Q: What are the sequences?

A: The target, a YpoC-like domain-containing protein from Alkalicoccobacillus: MSKVPTAFIRSPFYEDGATINNVAADASLLNGKLPLFWHDINDKKSTTMSWKREDQLPQLFKRWHMLDEELSVYHEQENKVEVAKRTPEFTALLIQAVFWINHQLVPRLEEVEQDIKGLDHVPPNCTDRVAFVLVAPQRYRCYIQMRSLMEELEKLYARLRVIEARGKK

The starting minibinder: MTEEEVEDRAEDLAFRILEAEDEEERRRLEEELDRLASNVPPEHRKKVELYIEVARRISRRFR

Predicted structure:
């Protein structure tokens, strides 16, 4: 049981005073049982990952798409309750993907838009699009923007993997 | 206008400015945003101000 670092206090993810309690032994990105930003909070190194992005990003993408399938239905139904339940994880996974593709941990959520400017590989206009999304991520236009961003991030990741494989030869 | 209607309008303007490809369209949207901002009470909701700030930041990038 530990307190969420101040760096990760931001709506809709964590409110001031939030704690992380009993993380299930089987918790993973894929099954959605991990606390939001768990890897970024729990890694013992500074901003550099102690683990390979390739071990986690495939699970991240799969989980995000499972949430997208549910969110597409609940947005169509205008079911604000069910949208609000899923949006924090949906948005957190997107932010994590932006940084993890660049071999970086999410350093903080306050002004995370500024930290994106320092990343080498991002979708076009990523900073502004994330800033727009983070105003009210549960709104439909923000949801649609996140889908567009994730599609672009998946394509970017695939391209980087090919480039990096060639460079290793 | 209700608070919700002002928030919806601010979001719509911010989105349209984000997606605008034509400078003249962007300028017209910025003028509309300025008019909206002038009519918002000082104690209005923080989200309206955030949308306005995001929209203005985006507009500065294209000058």
């Amino acid at each position: 049981m530990s307190k969420v670092p101040t760096a990760f206090i931001r709506s809709p993810f964590y409110e001031d005073g939030a704690t992380i309690n009993n993380v299930a032994a089987d918790a993973s990105l894929l099954n959605g049982k991990l606390p939001l930003f768990w890897h970024d909070i729990n890694d013992k190194k500074s901003t550099t990952m102690s683990w390979k992005r390739e071990d986690q990003l495939p699970q991240l993408f799969k989980r995000w798409h499972m949430l997208d399938e549910e969110l597409s239905v609940y947005h169509e139904q205008e079911n604000k309750v069910e949208v609000a339940k899923r949006t924090p994880e949906f948005t957190a996974l997107l932010i994590q993907a932006v940084f993890w593709i660049n071999h970086q941990l999410v350093p903080r959520l306050e002004e995370v838009e500024q930290d994106i400017k320092g990343l080498d590989h991002v979708p076009p206009n990523c900073t502004d699009r994330v800033a727009f999304v983070l105003v009210a991520p549960q709104r439909y236009r923000c949801y649609i923007q996140m889908r567009s961003l994730m599609e672009e991030l998946e394509k970017l990741y695939a391209r980087l993997r090919v480039i990096e494989a060639r460079g290793k030869k | 206008m209700t608070e919700e209607e002002v928030e919806d309008r601010a979001e719509d303007l911010a989105f349209r400015i984000l997606e605008a490809e034509d400078e003249e369209e962007r300028r017209r949207l910025e003028e509309e945003l300025d008019r909206l901002a002038s009519n918002v009470p000082p104690e209005h909701r923080k989200k309206v101000e955030l949308y306005i700030e995001v929209a203005r930041r985006i507009s500065r990038r294209f000058r």

Q: Where do they meet?

A: Binder helices 1 and 3 cover the target helix bearing Asp128, Ala131, Phe132 and Val135, with the target's Arg139 and Arg141 nearby. Residues numbered up to 63 here are the binder's; higher ones are the target's. All structures and binding changes are computed, not measured. Each candidate is compared with the reference, the best design so far.

Q: Arg61, in helix 3, hydrogen-bonds to Asn125 and salt-bridges to Asp128. Is Arg61→Asn a good idea or a bad one?

A: Neither, really. Predicted binding holds steady, and the reference stays. Asn61 only grazes Asp128, so arginine's bonds seem dispensable.

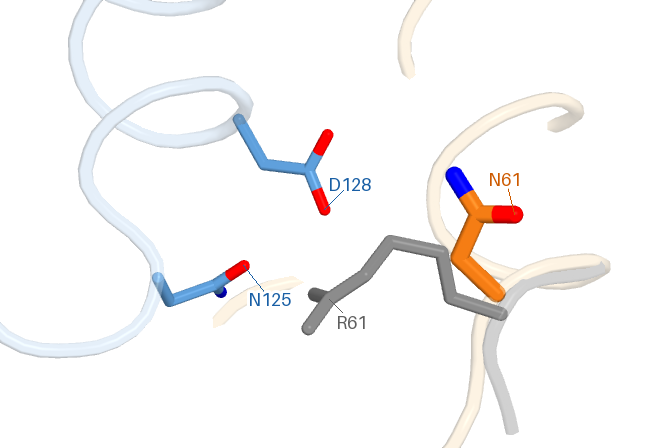
Arg61→Asn beside Asn125 and Asp128, with the old side chain gray, the new one orange and target residues blue. Here and below, any dashes link polar atoms that lie close in one sampled model; the discussion ignores those that don't recur across predictions.

Q: Glu11, in helix 1, lies against Phe132 and salt-bridges to Arg139. Would Glu11→His hurt the binder's modelled grip?

A: No, it is predicted to improve it, and His11 enters the reference. It loses the salt bridge but touches Phe132, Arg139 and Arg141. A flat ring may suit these aromatic and guanidinium surfaces.

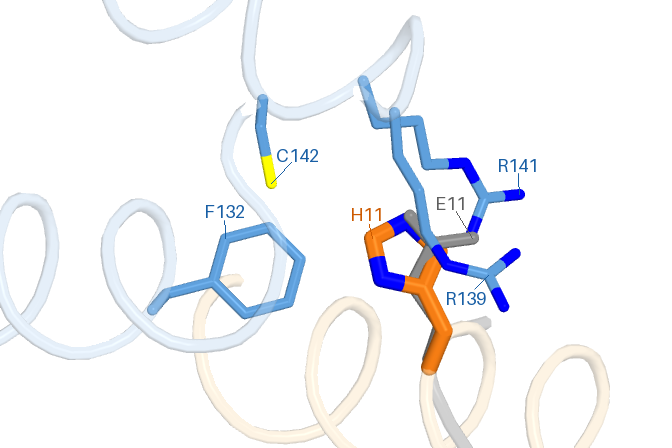
Glu11→His with Phe132, Arg139, Arg141 and Cys142.

Q: Arg57, in helix 3, brushes Glu113, Gln114, Asp128 and Ala131. Would Arg57→Pro be expected to raise or lower binding?

A: It is predicted to lower it, so it is dropped. Pro57 just skims Asp128. Lacking a backbone NH, proline probably strains the helix.

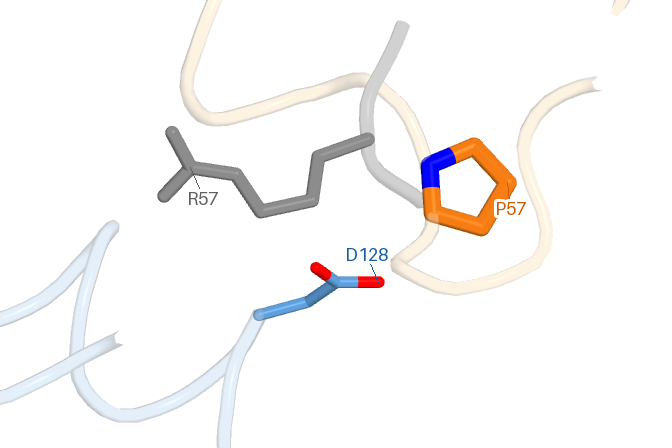
Arg57→Pro near Asp128, with the old binder laid onto the new pose.

Q: Leu50, in helix 3, rests on Val135. Good idea or bad, Leu50→Trp?

A: Bad; predicted binding drops sharply. Trp50 meets Ala131 and Phe132 instead, and the pose shifts. His11 gains hydrogen bonds, but Leu18 loses Asp128, Arg129 and Phe132. The indole seems too bulky.

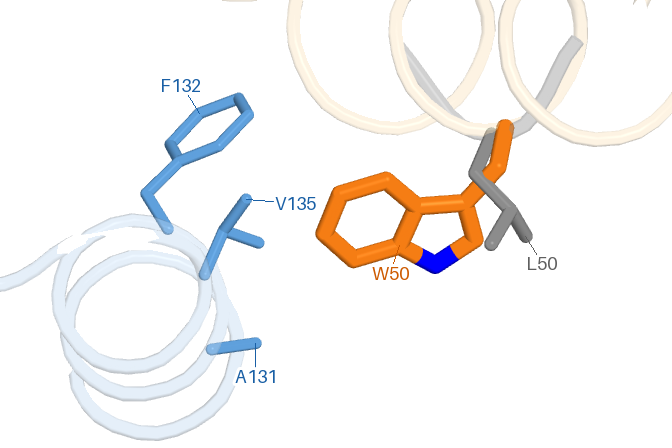
Leu50→Trp with Ala131, Phe132 and Val135, the old binder laid onto the new pose.

Q: Would Leu50→Ala, at that Val135 contact, plus Phe62→Arg weaken the predicted grip? Phe62, late in helix 3, has no lasting target contact.

A: No, they are expected to strengthen it, and both are kept. Ala50 still reaches Val135, while Arg62 pairs with Asp128. Less bulk or the added charge pair could explain the gain.

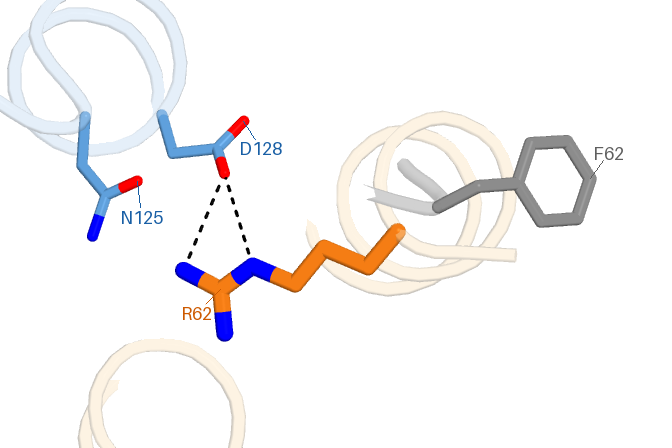
Phe62→Arg near Asn125 and Asp128.

Q: The terminal Arg63 has no stable target contact. Does Arg63→Gln move computed binding up or down?

A: Neither, in the prediction, so Arg63 stays. Gln63 makes no lasting contact either. Tyr51 gains Phe132 and Arg62 loses its salt bridge, with no apparent net effect.

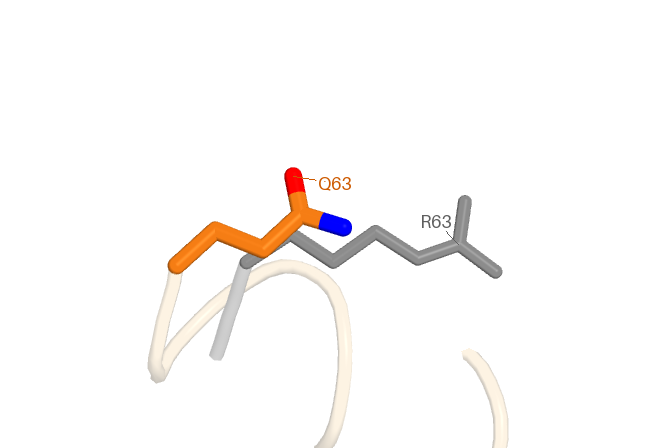
Arg63→Gln, with no target residue close enough to draw.

Q: Phe15, in helix 1, sits against Phe132 and Arg141, and Ile58, in helix 3, against Asp128. Are Phe15→Tyr and Ile58→His a good idea?

A: No, computed binding falls steeply. Tyr15 keeps the same partners and His58 hydrogen-bonds to Asp128, but Leu18 and Arg62 lose their contacts with that aspartate. Either new polar group might be costly to bury.

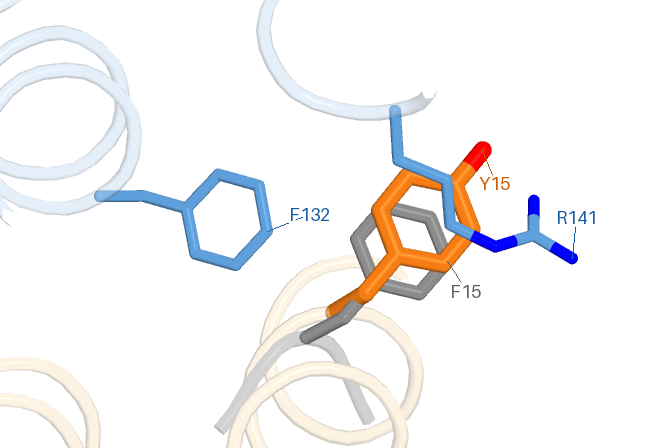
Phe15→Tyr with Phe132 and Arg141.

Q: Asp12, in helix 1, salt-bridges to Arg141. Would Asp12→Glu hurt?

A: No, binding is expected to hold steady, and Asp12 stays. The longer Glu12 hardly touches Arg141, suggesting the bridge contributes little.

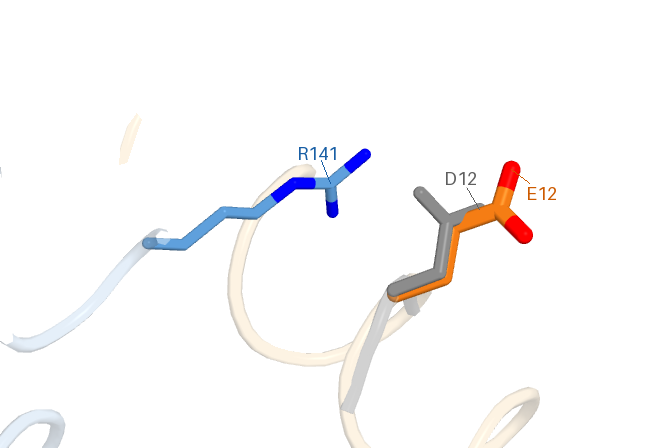
Asp12→Glu beside Arg141.

Q: Ser59, in helix 3, has no steady target partner. Is Ser59→Ile predicted to raise or lower binding?

A: Raise it, most likely, so Ile59 joins the reference. It has no partner either, but Tyr51 now touches Ala136 and hydrogen-bonds to Arg139, while His11 leaves Arg141. The effect looks indirect, perhaps through the binder's own packing.

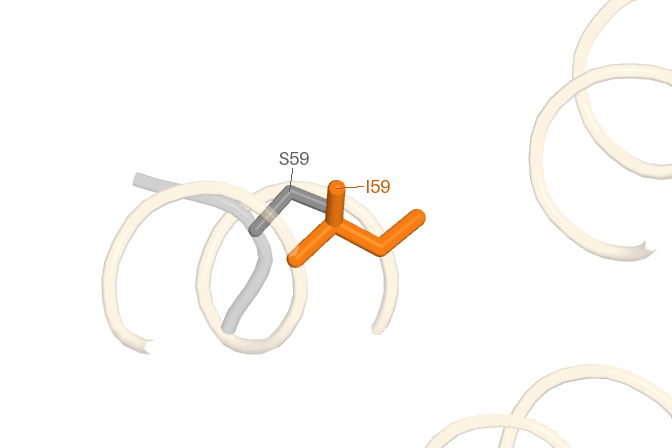
Ser59→Ile, with no target residue near enough to show.

Q: Ala14, in helix 1, presses on Phe132. Is Ala14→Gly good or bad?

A: Bad; modelled binding drops a long way. Gly14 scarcely reaches Phe132, although Val54 now does, and Arg57 loses a salt bridge with Glu111. Removing the methyl probably leaves a gap and loosens the helix.

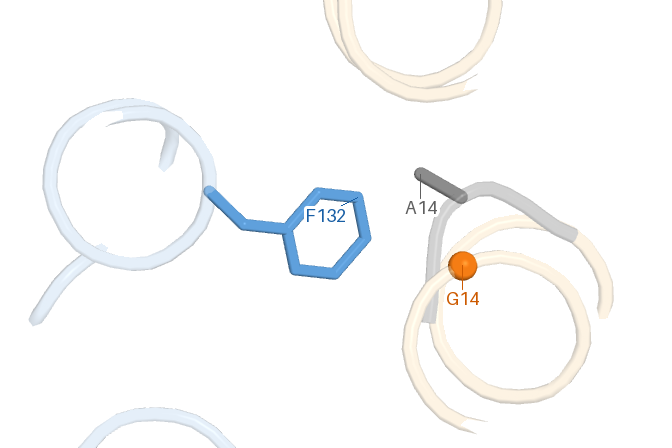
Ala14→Gly beside Phe132.

Q: In the reference, helix 1's Glu7 salt-bridges to Arg139, and Arg57 to Glu111. Would Glu7→Lys with Arg57→Leu hurt the modelled grip?

A: Yes, it is predicted to weaken greatly. No reliable pose emerges, so new contacts are unknown. Both charge pairs become impossible, and Lys7 might repel Arg139.

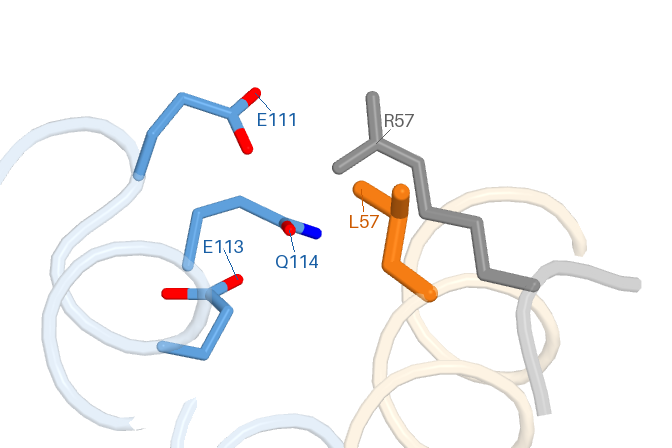
Arg57→Leu near Glu111, Glu113 and Gln114, with the variant laid onto the earlier design's pose.

Q: Would Ala14→Gly, at the Phe132 contact, be expected to raise or lower binding alongside Arg35→Gln? Arg35, in helix 2, has no consistent target contact.

A: Lower it substantially, by prediction. Gly14 again only grazes Phe132, and Gln35 has no partner. Glycine fares similarly alone, making it the likely cause.

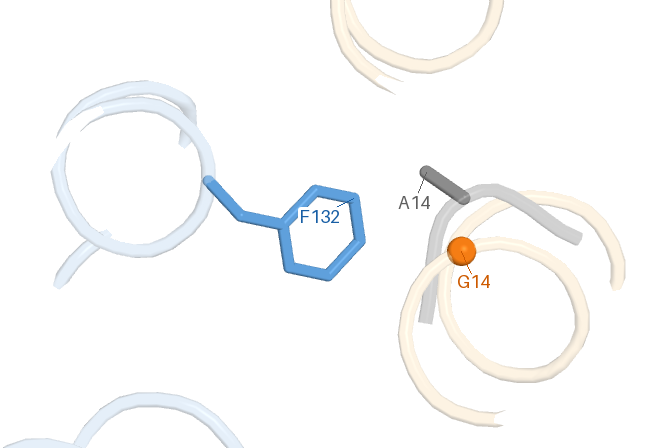
Ala14→Gly next to Phe132.

Q: In helix 3, Val54 touches Ala131 and Val135, and Ile58 touches Asp128. Good idea or bad, Val54→Phe with Ile58→Arg?

A: Bad; expected binding plunges. Phe54 meets Ala131 and Phe132, and Arg58 salt-bridges to Asp128, but Tyr51 loses Ala136 and Arg139, and Arg57 loses Glu111. Either larger side chain may crowd the interface.

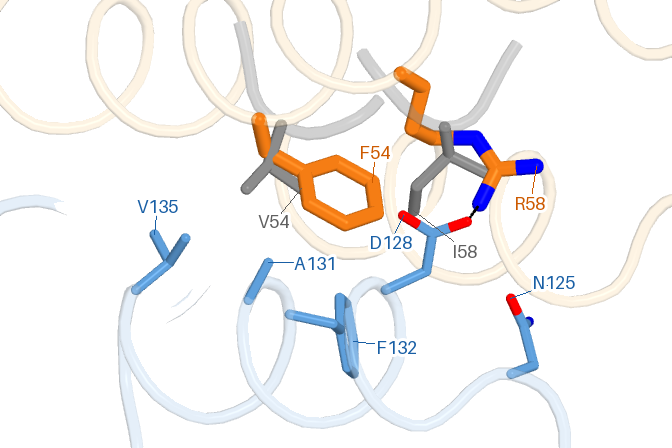
Val54→Phe and Ile58→Arg with Asn125, Asp128, Ala131, Phe132 and Val135.

Q: Arg57 pairs with Glu111, while Arg61 touches Thr127 and pairs with Asp128. Would Arg57→Leu plus Arg61→Asn hurt?

A: No, predicted binding improves, and both carry forward. Leu57 brushes Thr127, Asp128 and Ala131; Asn61 hydrogen-bonds to Lys117 and Asp128. Lys47 and Ala50 settle against Val135, Tyr51 returns to Phe132, and Glu7 loses its bridge. Helix 3 may seat better, though Asn61 alone was neutral in the starting design, so credit is uncertain. The earlier loss with Leu57 now points more toward Lys7.

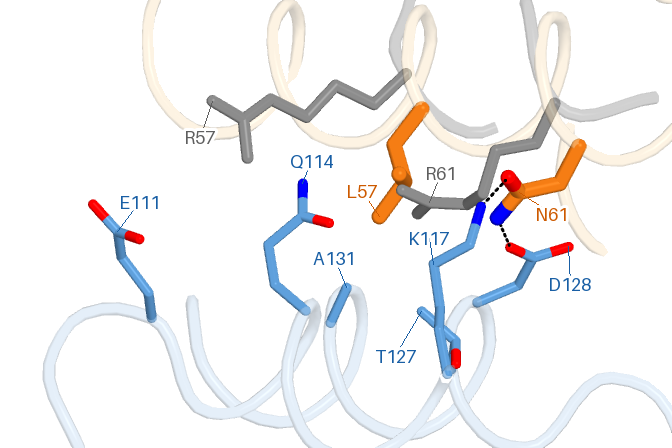
Arg57→Leu and Arg61→Asn with Glu111, Gln114, Lys117, Thr127, Asp128 and Ala131.

Q: Glu7 now just skims Arg139, and Leu57 skims Thr127, Asp128 and Ala131. Is Glu7→His with Leu57→Glu predicted to raise or lower binding?

A: It is expected to lower it by a lot. The pose is too uncertain to read. Glu57 might repel Asp128, or losing the acid near Arg139 might matter.

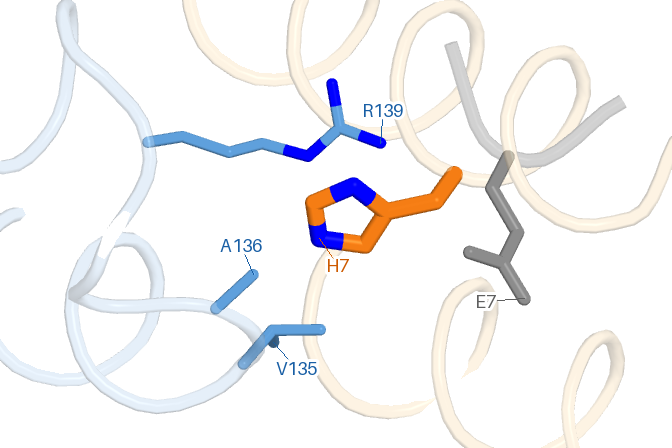
Glu7→His near Val135, Ala136 and Arg139, with the variant laid onto the earlier design's pose.

Q: With Glu7 grazing Arg139 and Arg62 bridging to Asp128, are Glu7→Ser and Arg62→Gln a good idea?

A: No, predicted binding falls heavily. Ser7 and Gln62 barely reach those partners, Lys47 and Ala50 leave Val135, and Tyr51 trades Phe132 for Ala136 and Arg139. Either lost charge could be responsible.

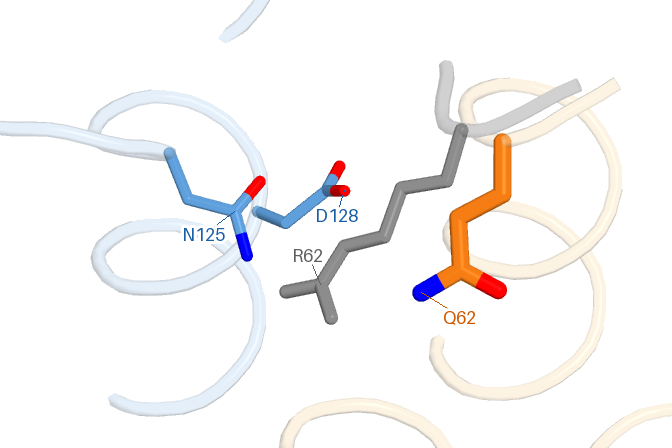
Arg62→Gln near Asn125 and Asp128.

Q: Which design comes out best?

A: The one carrying Glu11→His, Leu50→Ala, Arg57→Leu, Ser59→Ile, Arg61→Asn and Phe62→Arg. It has a confidently modelled interface and is predicted to bind far better than the start.

Its sequence: MTEEEVEDRAHDLAFRILEAEDEEERRRLEEELDRLASNVPPEHRKKVEAYIEVARLIIRNRR

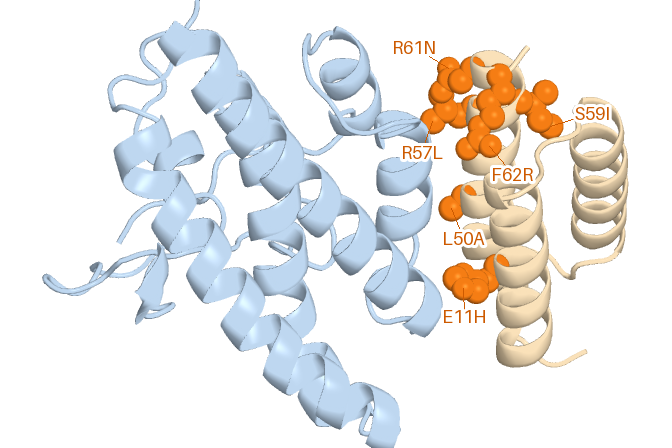
The final complex, target pale blue and binder pale orange, with side chains that differ from the start as orange spheres.

Q: What does this target want from a binder?

A: The predictions favor a snug, mostly nonpolar cover for the target's Ala131, Phe132 and Val135, built from His11, Ala14, Phe15, Leu18, Ala50, Tyr51 and Val54, with Lys47 alongside. Around the target's Asp128, they favor Ile58 for packing, Asn61 for hydrogen bonds and Arg62 for charge, with Leu57 nearby and Ile59 helping indirectly. Acidic Asp8 and Asp12 face the target's Arg139 and Arg141, though not every salt bridge seems to matter.

They disfavor glycine at 14, proline at 57 and tryptophan at 50. Replacing Glu7, Phe15, Val54 or Ile58 also looks risky, but those mutations appear only in pairs, so their separate costs are unknown.